Designing a minibinder against a Jannaschia Hint domain

The surface that this binder covered was a patch of strands and loops, rich in arginine, with a few glutamates and a less polar stretch of leucine, valine, methionine and tyrosine. It belonged to a Hedgehog/Intein (Hint) domain-containing protein from Jannaschia. A 72-residue minibinder met it with four strands and their loops.

Here is the target: MYRAGNTFPRGSVLPQPLPRPARSRPLGTPVLPGRTMRHALPQGTRILAADGEIPVEALSPGSRVVTRDRGMVEIRAVHRAPVPAGQEMILVPVGAMGRGRPGCDLLLVPDQPVVLRGWRAQTLFRAREARVAIGRIADGTVIRHVHGPAMLAVSLVLDGPSALYAEGLEVVSASIDAI

And here is the starting binder: DLDDLNITEKQKEILEKIIEEYGVDSYEYASAPKYGMNILLLSFKNSKGKRGYANADIYKDDDEVELYVNGQ

In silico complex, binder last:
């Protein structure tokens, strides 16, 4: 069972899964009802909003969230969907992205785009910044494929794809243009 | 203004230079103390006449400011 990290530093409450090969879906589409999702955050993930860090499930249309690339913007829709146990996910342990980020262990769908900056973007993609699916940077040791528990996934829909802060990671939202 | 923000004098000097350099005409502020930072969300009219954005990440344990300019 995954939950949003409320304190730092903290031992993971997740079972410490052994690395698992993503044989069936290495860049797999999340198994969410009715569509392919590229943006889905576990319930409890804290999003940086105008009023501070807010659990993603507590956000509503009209809430203002901080973006890296479009200033502070309003959420247009919030979608929730159950994710059955056993789905291939990417585990991003607390602090794995530097500067204490993420602030807790995160379980992300493999297609979830994240923004890389600094040495990772320069080393891996020869760029100052890169937007890549989190599954593409799984190294099999720290950031790795796992089979996740049953959970509730929350998707934030903005006017255009924007980088949000989710537990301090820059993750790319859904957008009305993609609906 | 900047004096109302919880920032060091060095950070204030850096931000004032950024505001002047880019012609920043508005900003908003977001606090993320759990990650040891605050963010100044800067907005300005770029050389093409379109709205430009930049985020200034202001870390509590660092006197410097990390600037990320978002051009489109």

Every binding verdict came from assessing predicted structures, so structures and outcomes alike were computed, not measured. A script chose the replacements, and each mutant was compared with the best design up to that point, which I'll call the parent sequence. Replacements always refer to the binder.

1. We began with K34S, in a binder loop. The lysine had leaned on target E53 and formed a salt bridge with target E167, but it also sat near the positive charge of target R46. As long as K34S was included, the binder was predicted to outbind the parent sequence by far. The serine hydrogen-bonded to target E53 through both side chain and backbone, and binder A32 and P33 settled against that glutamate too. A short, neutral hydrogen-bond donor probably suited a spot so close to an arginine. This mutant became the parent sequence.

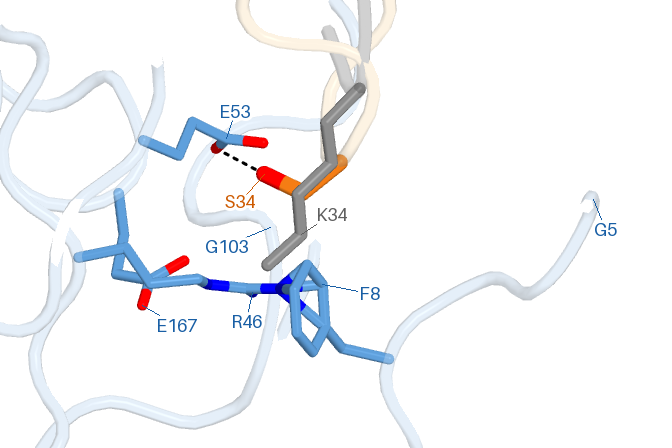
K34S is shown with the old side chain in gray, the new one in orange, and target residues, including R46, E53 and E167, in blue. Only one of the repeated predictions is pictured each time, with dashes for its possible hydrogen bonds; some don't hold up in repeat predictions, and the text doesn't count them.

2. Next came M37F, on the second strand, where methionine had rested against target Y165. With the parent sequence as the point of comparison, the predicted binding outcome was a loss. The phenylalanine reached target R101, Y165 and G168, and the binder shifted on the surface. Perhaps the rigid ring forced a position that the rest of this sequence fitted less well. We kept the methionine.

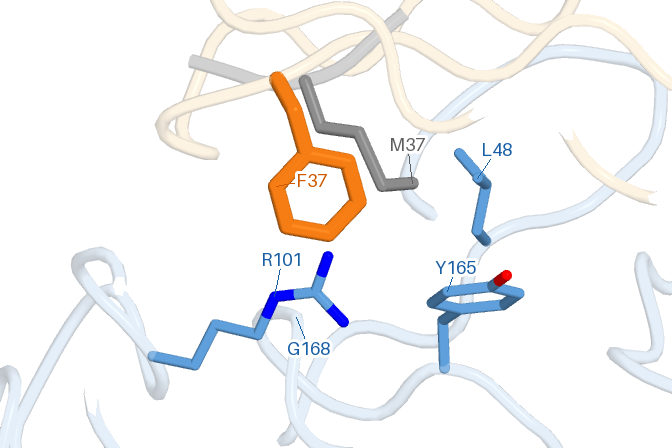
M37F is shown with target L48, R101, Y165 and G168.

3. A32G/Y35F changed two loop residues. The alanine had touched target E53, and the tyrosine target R101, G103, E167 and G168. What the pair did to predicted binding was weaken it greatly. The binder moved, its F35 spreading over target R46 to L48 and Y165 to G168. Binder G32 gained a backbone hydrogen bond to target E53 while binder S34 lost its own, and binder E28 lost its salt bridge to target R64. The rearrangement may have cost more than it offered, though neither replacement could be singled out.

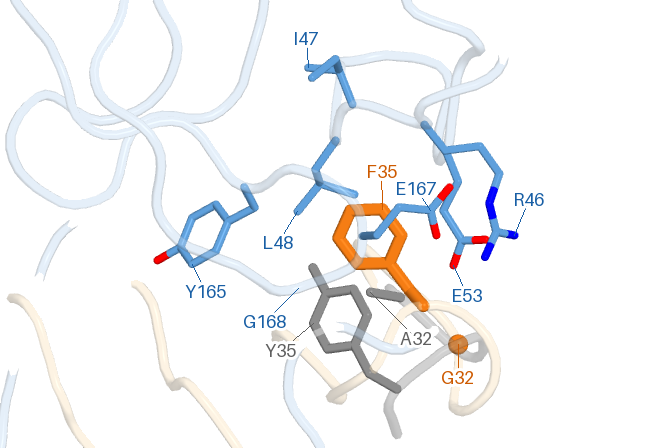
A32G/Y35F is shown with target residues including R46, L48, E53 and Y165.

4. In I39V/Y68K, the second-strand isoleucine had lain against target Y165, and the fourth-strand tyrosine against target R68 and R117. With both replacements included, the binder was expected to outbind the parent sequence. The valine only grazed the target, and the lysine stayed against target R68. Elsewhere, binder D57 gained a hydrogen bond to target Y165, and binder L41 reached target G71. Less bulk may have let the strands settle, but the credit belonged to the pair. Both were carried forward with K34S.

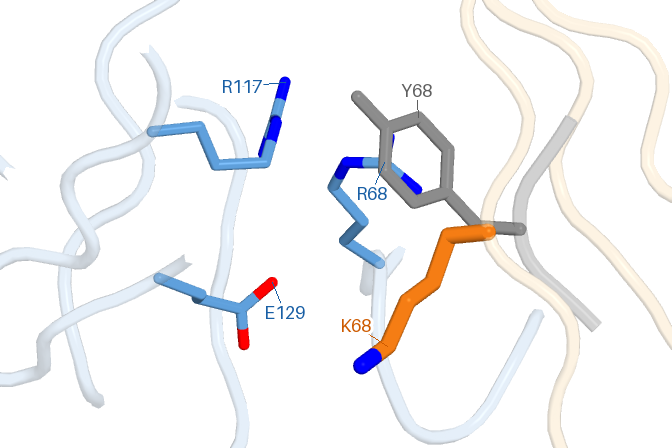
Y68K is shown with target R68, R117 and E129.

5. E28R/K68Q replaced the first-strand glutamate that had paired with target R64, along with the lysine beside target R68. Set against the parent sequence, the computed binding outcome was a large loss. The glutamine still touched target R68, but binder R28, now against target M72, put a positive charge near target R64. Turning attraction into repulsion was a plausible cause, although it was not tested alone.

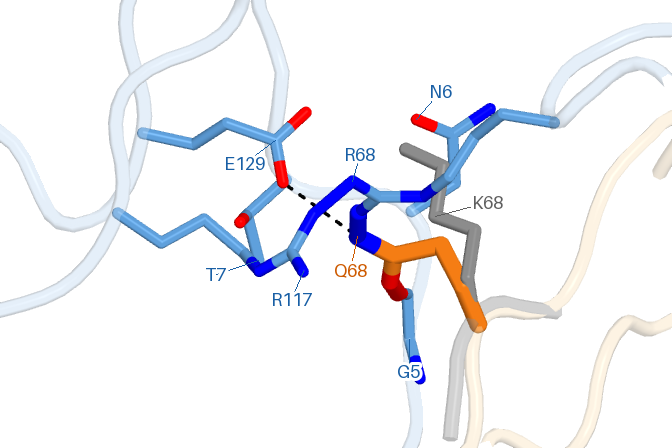
K68Q is shown with target residues including R68, R117 and E129.

6. A32I/Y59W enlarged the loop alanine beside target E53 and the third-strand tyrosine lying on target R99 and R101. What this did to modelled binding was weaken it sharply. The tryptophan kept both arginines, and the isoleucine added target L48. However, binder P33 left target E53, and binder S34 lost its backbone hydrogen bond there. Crowding in the loop may have been responsible, with the tryptophan's share unknown.

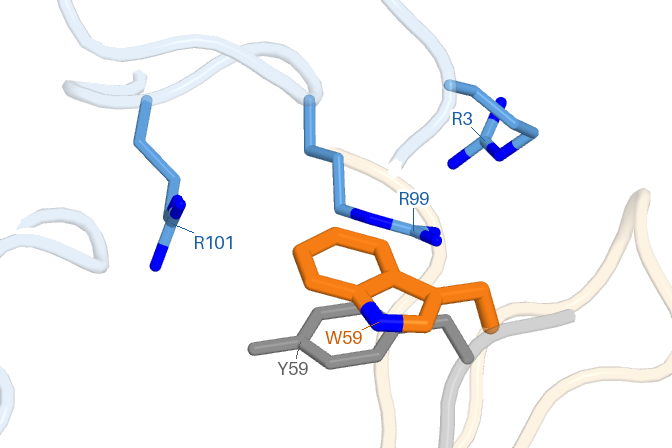
Y59W is shown with target R3, R99 and R101.

7. Then came N55D/D62Y. The third-strand asparagine had touched target R68 and hydrogen-bonded to target Y165 and the backbone of target T67, while the loop aspartate had paired with target R99. As long as it carried these replacements, the binder was predicted to fall far short of the parent sequence. Binder D55 lost the bond to the target backbone, as one might expect without the amide donor, and binder Y62 merely rested on target R99. Either missing polar interaction could have mattered.

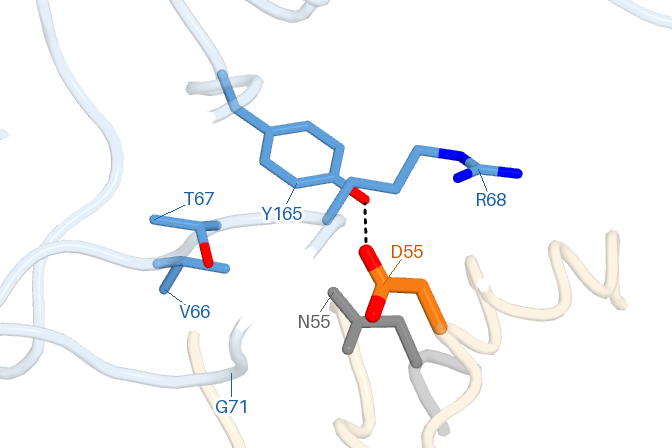
N55D is shown with target V66, T67, R68, G71 and Y165.

8. Y53A/Y59I removed two third-strand tyrosines. Binder Y53 had had no consistent partner, while binder Y59 had lain on target R99 and R101. Relative to the parent sequence, the predicted binding outcome was a wash. The alanine found no partner either, and the isoleucine kept only target R99. Neither ring seemed essential in this setting, but the parent sequence stayed as it was.

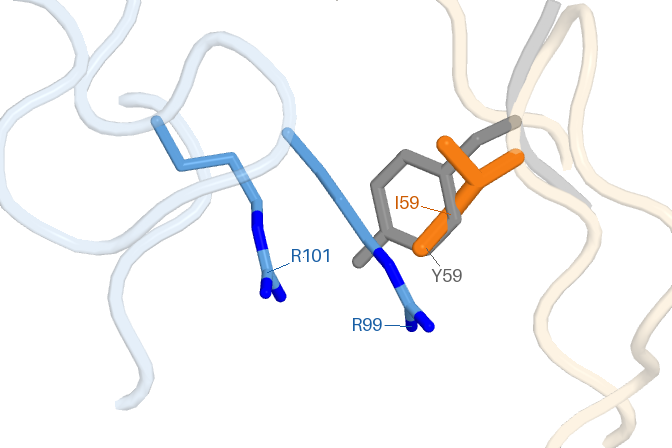
Y59I is shown with target R99 and R101.

9. Y35F now appeared alone. The loop tyrosine had touched target R101, G103, E167 and G168, with a hydrogen bond to the backbone of the last. What removing its hydroxyl did to computed binding was weaken it. The phenylalanine stayed by target E167 and G168 but exchanged the other partners for target R46, E53 and Y165. The hydroxyl probably anchored the ring to the target backbone in a way that nonpolar contact could not replace.

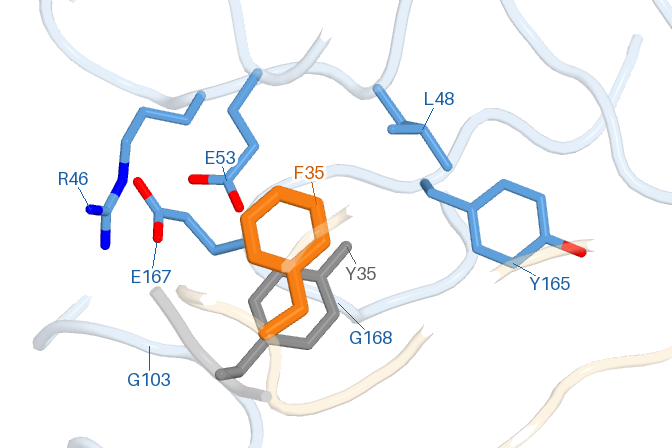
Y35F is shown with target residues including R46, E53, Y165, E167 and G168.

10. S34K restored the original lysine in place of the serine that had hydrogen-bonded to target E53. With that lysine included, the binder was expected to underperform the parent sequence by a wide margin. The salt bridge to target E167 returned, but so did the like charge near target R46, and the bonds to target E53 disappeared. This mirrored the first mutant and suggested that the salt bridge could not pay for those drawbacks.

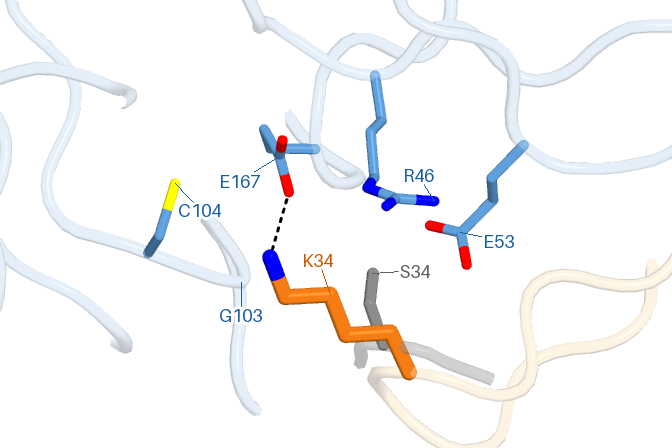
S34K is shown with target residues including R46, E53 and E167.

11. Y35F/K68F put phenylalanine in place of both the tyrosine bonded to the backbone of target G168 and the lysine against target R68. Compared with the parent sequence, the modelled binding outcome was a loss. Binder F68 lay on target R68 and R117, while binder F35 spread toward target R46, L48 and Y165 without the old hydrogen bond. The result resembled Y35F alone, so the missing hydroxyl could have accounted for it, and K68F brought no evident rescue.

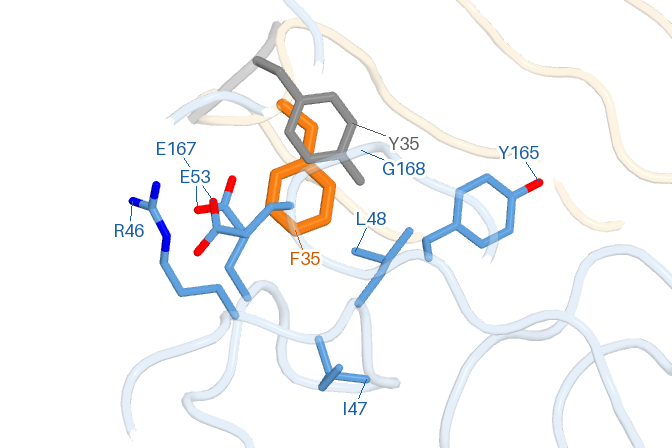
Y35F is shown, with the old binder laid onto the new pose, among target residues including R46, L48, Y165 and G168.

12. E28V/Y35N replaced the glutamate paired with target R64 and the tyrosine nestled among target R101, G103, E167 and G168. What these replacements did to predicted binding was weaken it. The valine only brushed target M72. The asparagine hydrogen-bonded to the backbone of target E167 but lacked the ring's broad contact. The loss of the salt bridge, the ring or both probably lay behind the result.

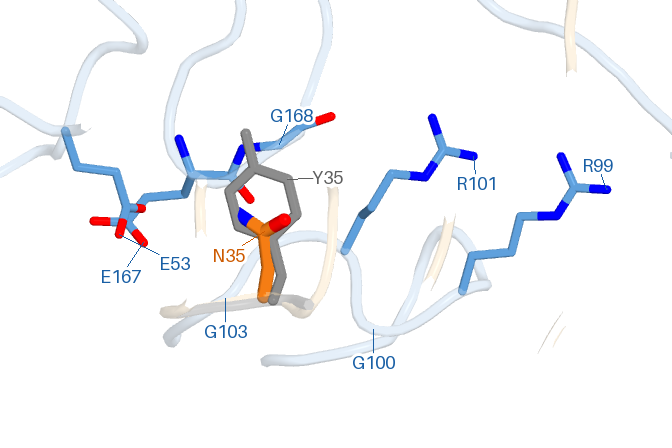
Y35N is shown with target residues including R101, G103, E167 and G168.

13. A32K/E64Q altered two loop positions, the alanine against target E53 and a glutamate that had formed a salt bridge with target R99. As long as both were present, the binder was predicted to trail the parent sequence badly. The lysine made no lasting contact, even with the oppositely charged target E53, and the glutamine hardly reached target R99. Each position gave up an interaction, and either could have contributed.

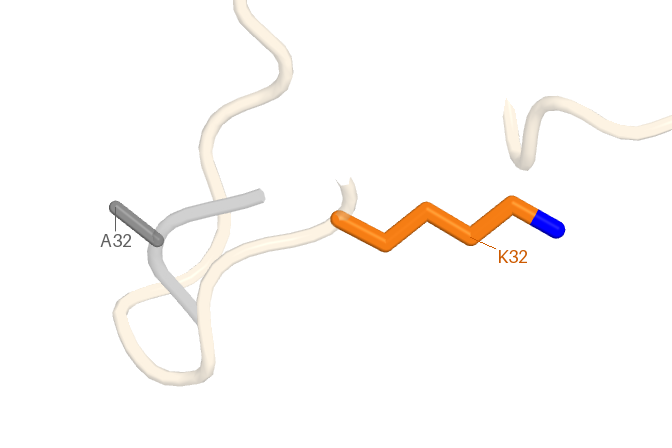
A32K is shown with the old binder laid onto the new pose and no target residue close enough to draw.

14. V39T changed the second-strand valine that had only skimmed target L48, V66 and Y165. Against the parent sequence, the computed binding outcome was essentially a draw. Threonine, similar in shape but polar, still skimmed target L48 and V66. With so little contact, the position apparently tolerated a hydroxyl in place of a methyl. We kept the valine.

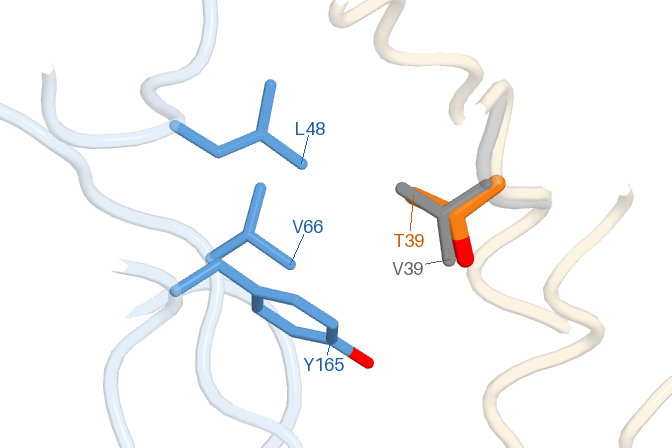
V39T is shown with target L48, V66 and Y165.

15. In S31Y/K68L, the loop serine had made glancing contact with target L48, G52 and E53, and the lysine had rested on target R68. The effect on predicted binding was to weaken it greatly. Both new residues kept the same partners, and although binder Y35 lost touch with target R101, other contacts formed. The contacts did not explain a loss this large.

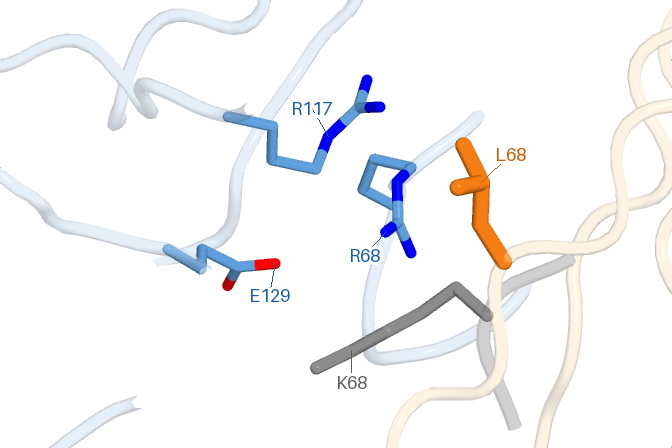
K68L is shown with target R68, R117 and E129.

16. N55M/Y59W took us back to the third strand. The asparagine had hydrogen-bonded to target Y165 and the backbone of target T67, and the tyrosine had lain on target R99 and R101. With this pair included, the binder was expected to bind far more weakly than the parent sequence. The methionine touched target V66, T67, R68 and Y165 without hydrogen bonds, and the tryptophan kept both arginines. The lost bonds may have mattered, but Y59W had also been in the sixth mutant, so its bulk was another suspect.

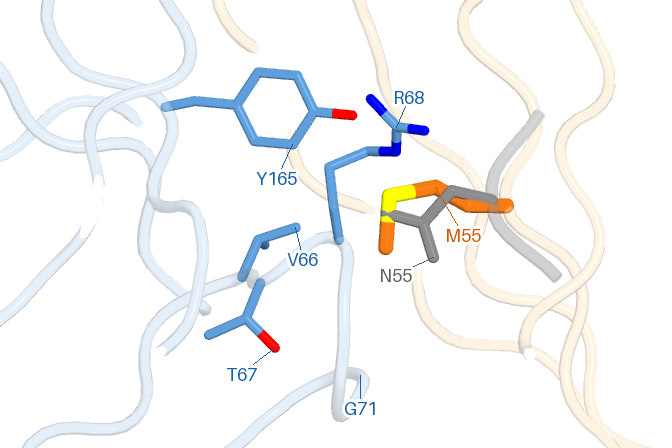
N55M is shown with target V66, T67, R68, G71 and Y165.

17. M37F/L41N changed two second-strand residues, the methionine against target Y165 and the leucine against target V66 and G71. With the parent sequence as the reference, the predicted binding outcome was a gain. The binder shifted, and its F37 met target R101, Y165 and G168, as in the second mutant. This time binder N41 hydrogen-bonded to the backbone of target T67 and M72, while binder N55 gave up its hydrogen bonds. The new asparagine may have secured the position that the ring favored. Still, L41N was never tried alone, and I39V/Y68K had arrived since the earlier test of M37F. Both replacements were kept.

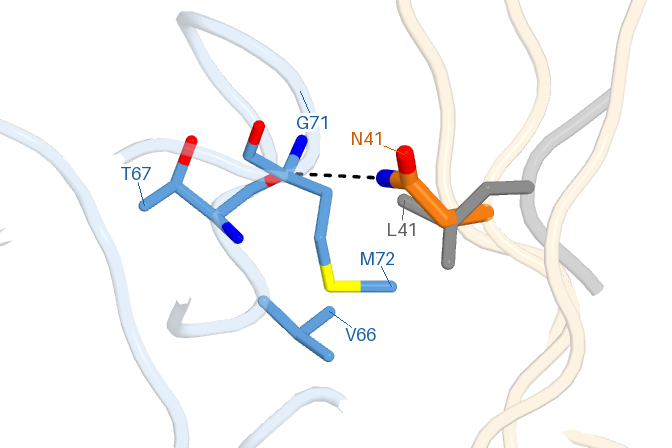
L41N is shown with target V66, T67, G71 and M72.

That mutant was the best design overall. It carried K34S/M37F/I39V/L41N/Y68K and was predicted to bind far better than the starting binder, with a confidently modelled interface.

Here is its sequence: DLDDLNITEKQKEILEKIIEEYGVDSYEYASAPSYGFNVLNLSFKNSKGKRGYANADIYKDDDEVELKVNGQ

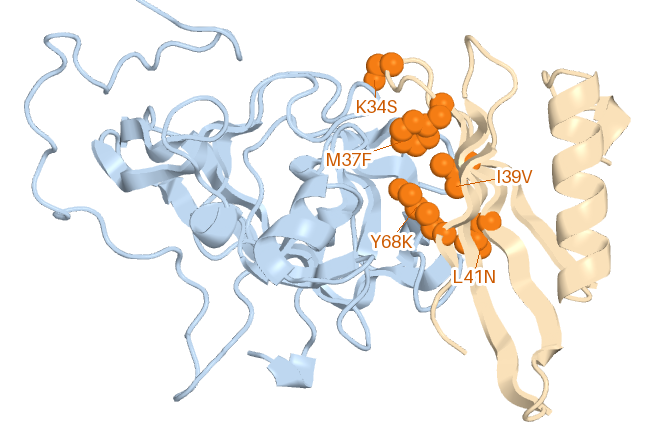
The whole final complex is shown with the target in pale blue, the binder in pale orange, and the side chains that differ from the start as orange spheres.

So what did this target want? The clearest evidence came from the binder loop, where the predictions favored a small, neutral serine at position 34, bonded to target E53 and finally R46 too. At binder position 35 they favored tyrosine, with a ring for contact and a hydroxyl for the target backbone. Alanine was the safest choice at binder position 32, although its alternatives were only tested in pairs.

Along the binder's strands, the predictions favored a small side chain at 39, where valine arrived together with a lysine at 68 that eventually paired with target E170. They favored phenylalanine at 37 only in company with the hydrogen-bonding asparagine at 41. Acidic residues answered the arginines: in the final model, binder E28 paired with target R64, binder E64 with target R99, binder D57 with target R101, and binder E66 with target R101 and R117.

The predictions argued directly against lysine at binder position 34 and phenylalanine at 35. Less certainly, because the replacements came in pairs, they argued against added bulk at binder positions 31 and 32, tryptophan at 59, aspartate or methionine for the asparagine at 55, and removing the acids that faced the target's arginines.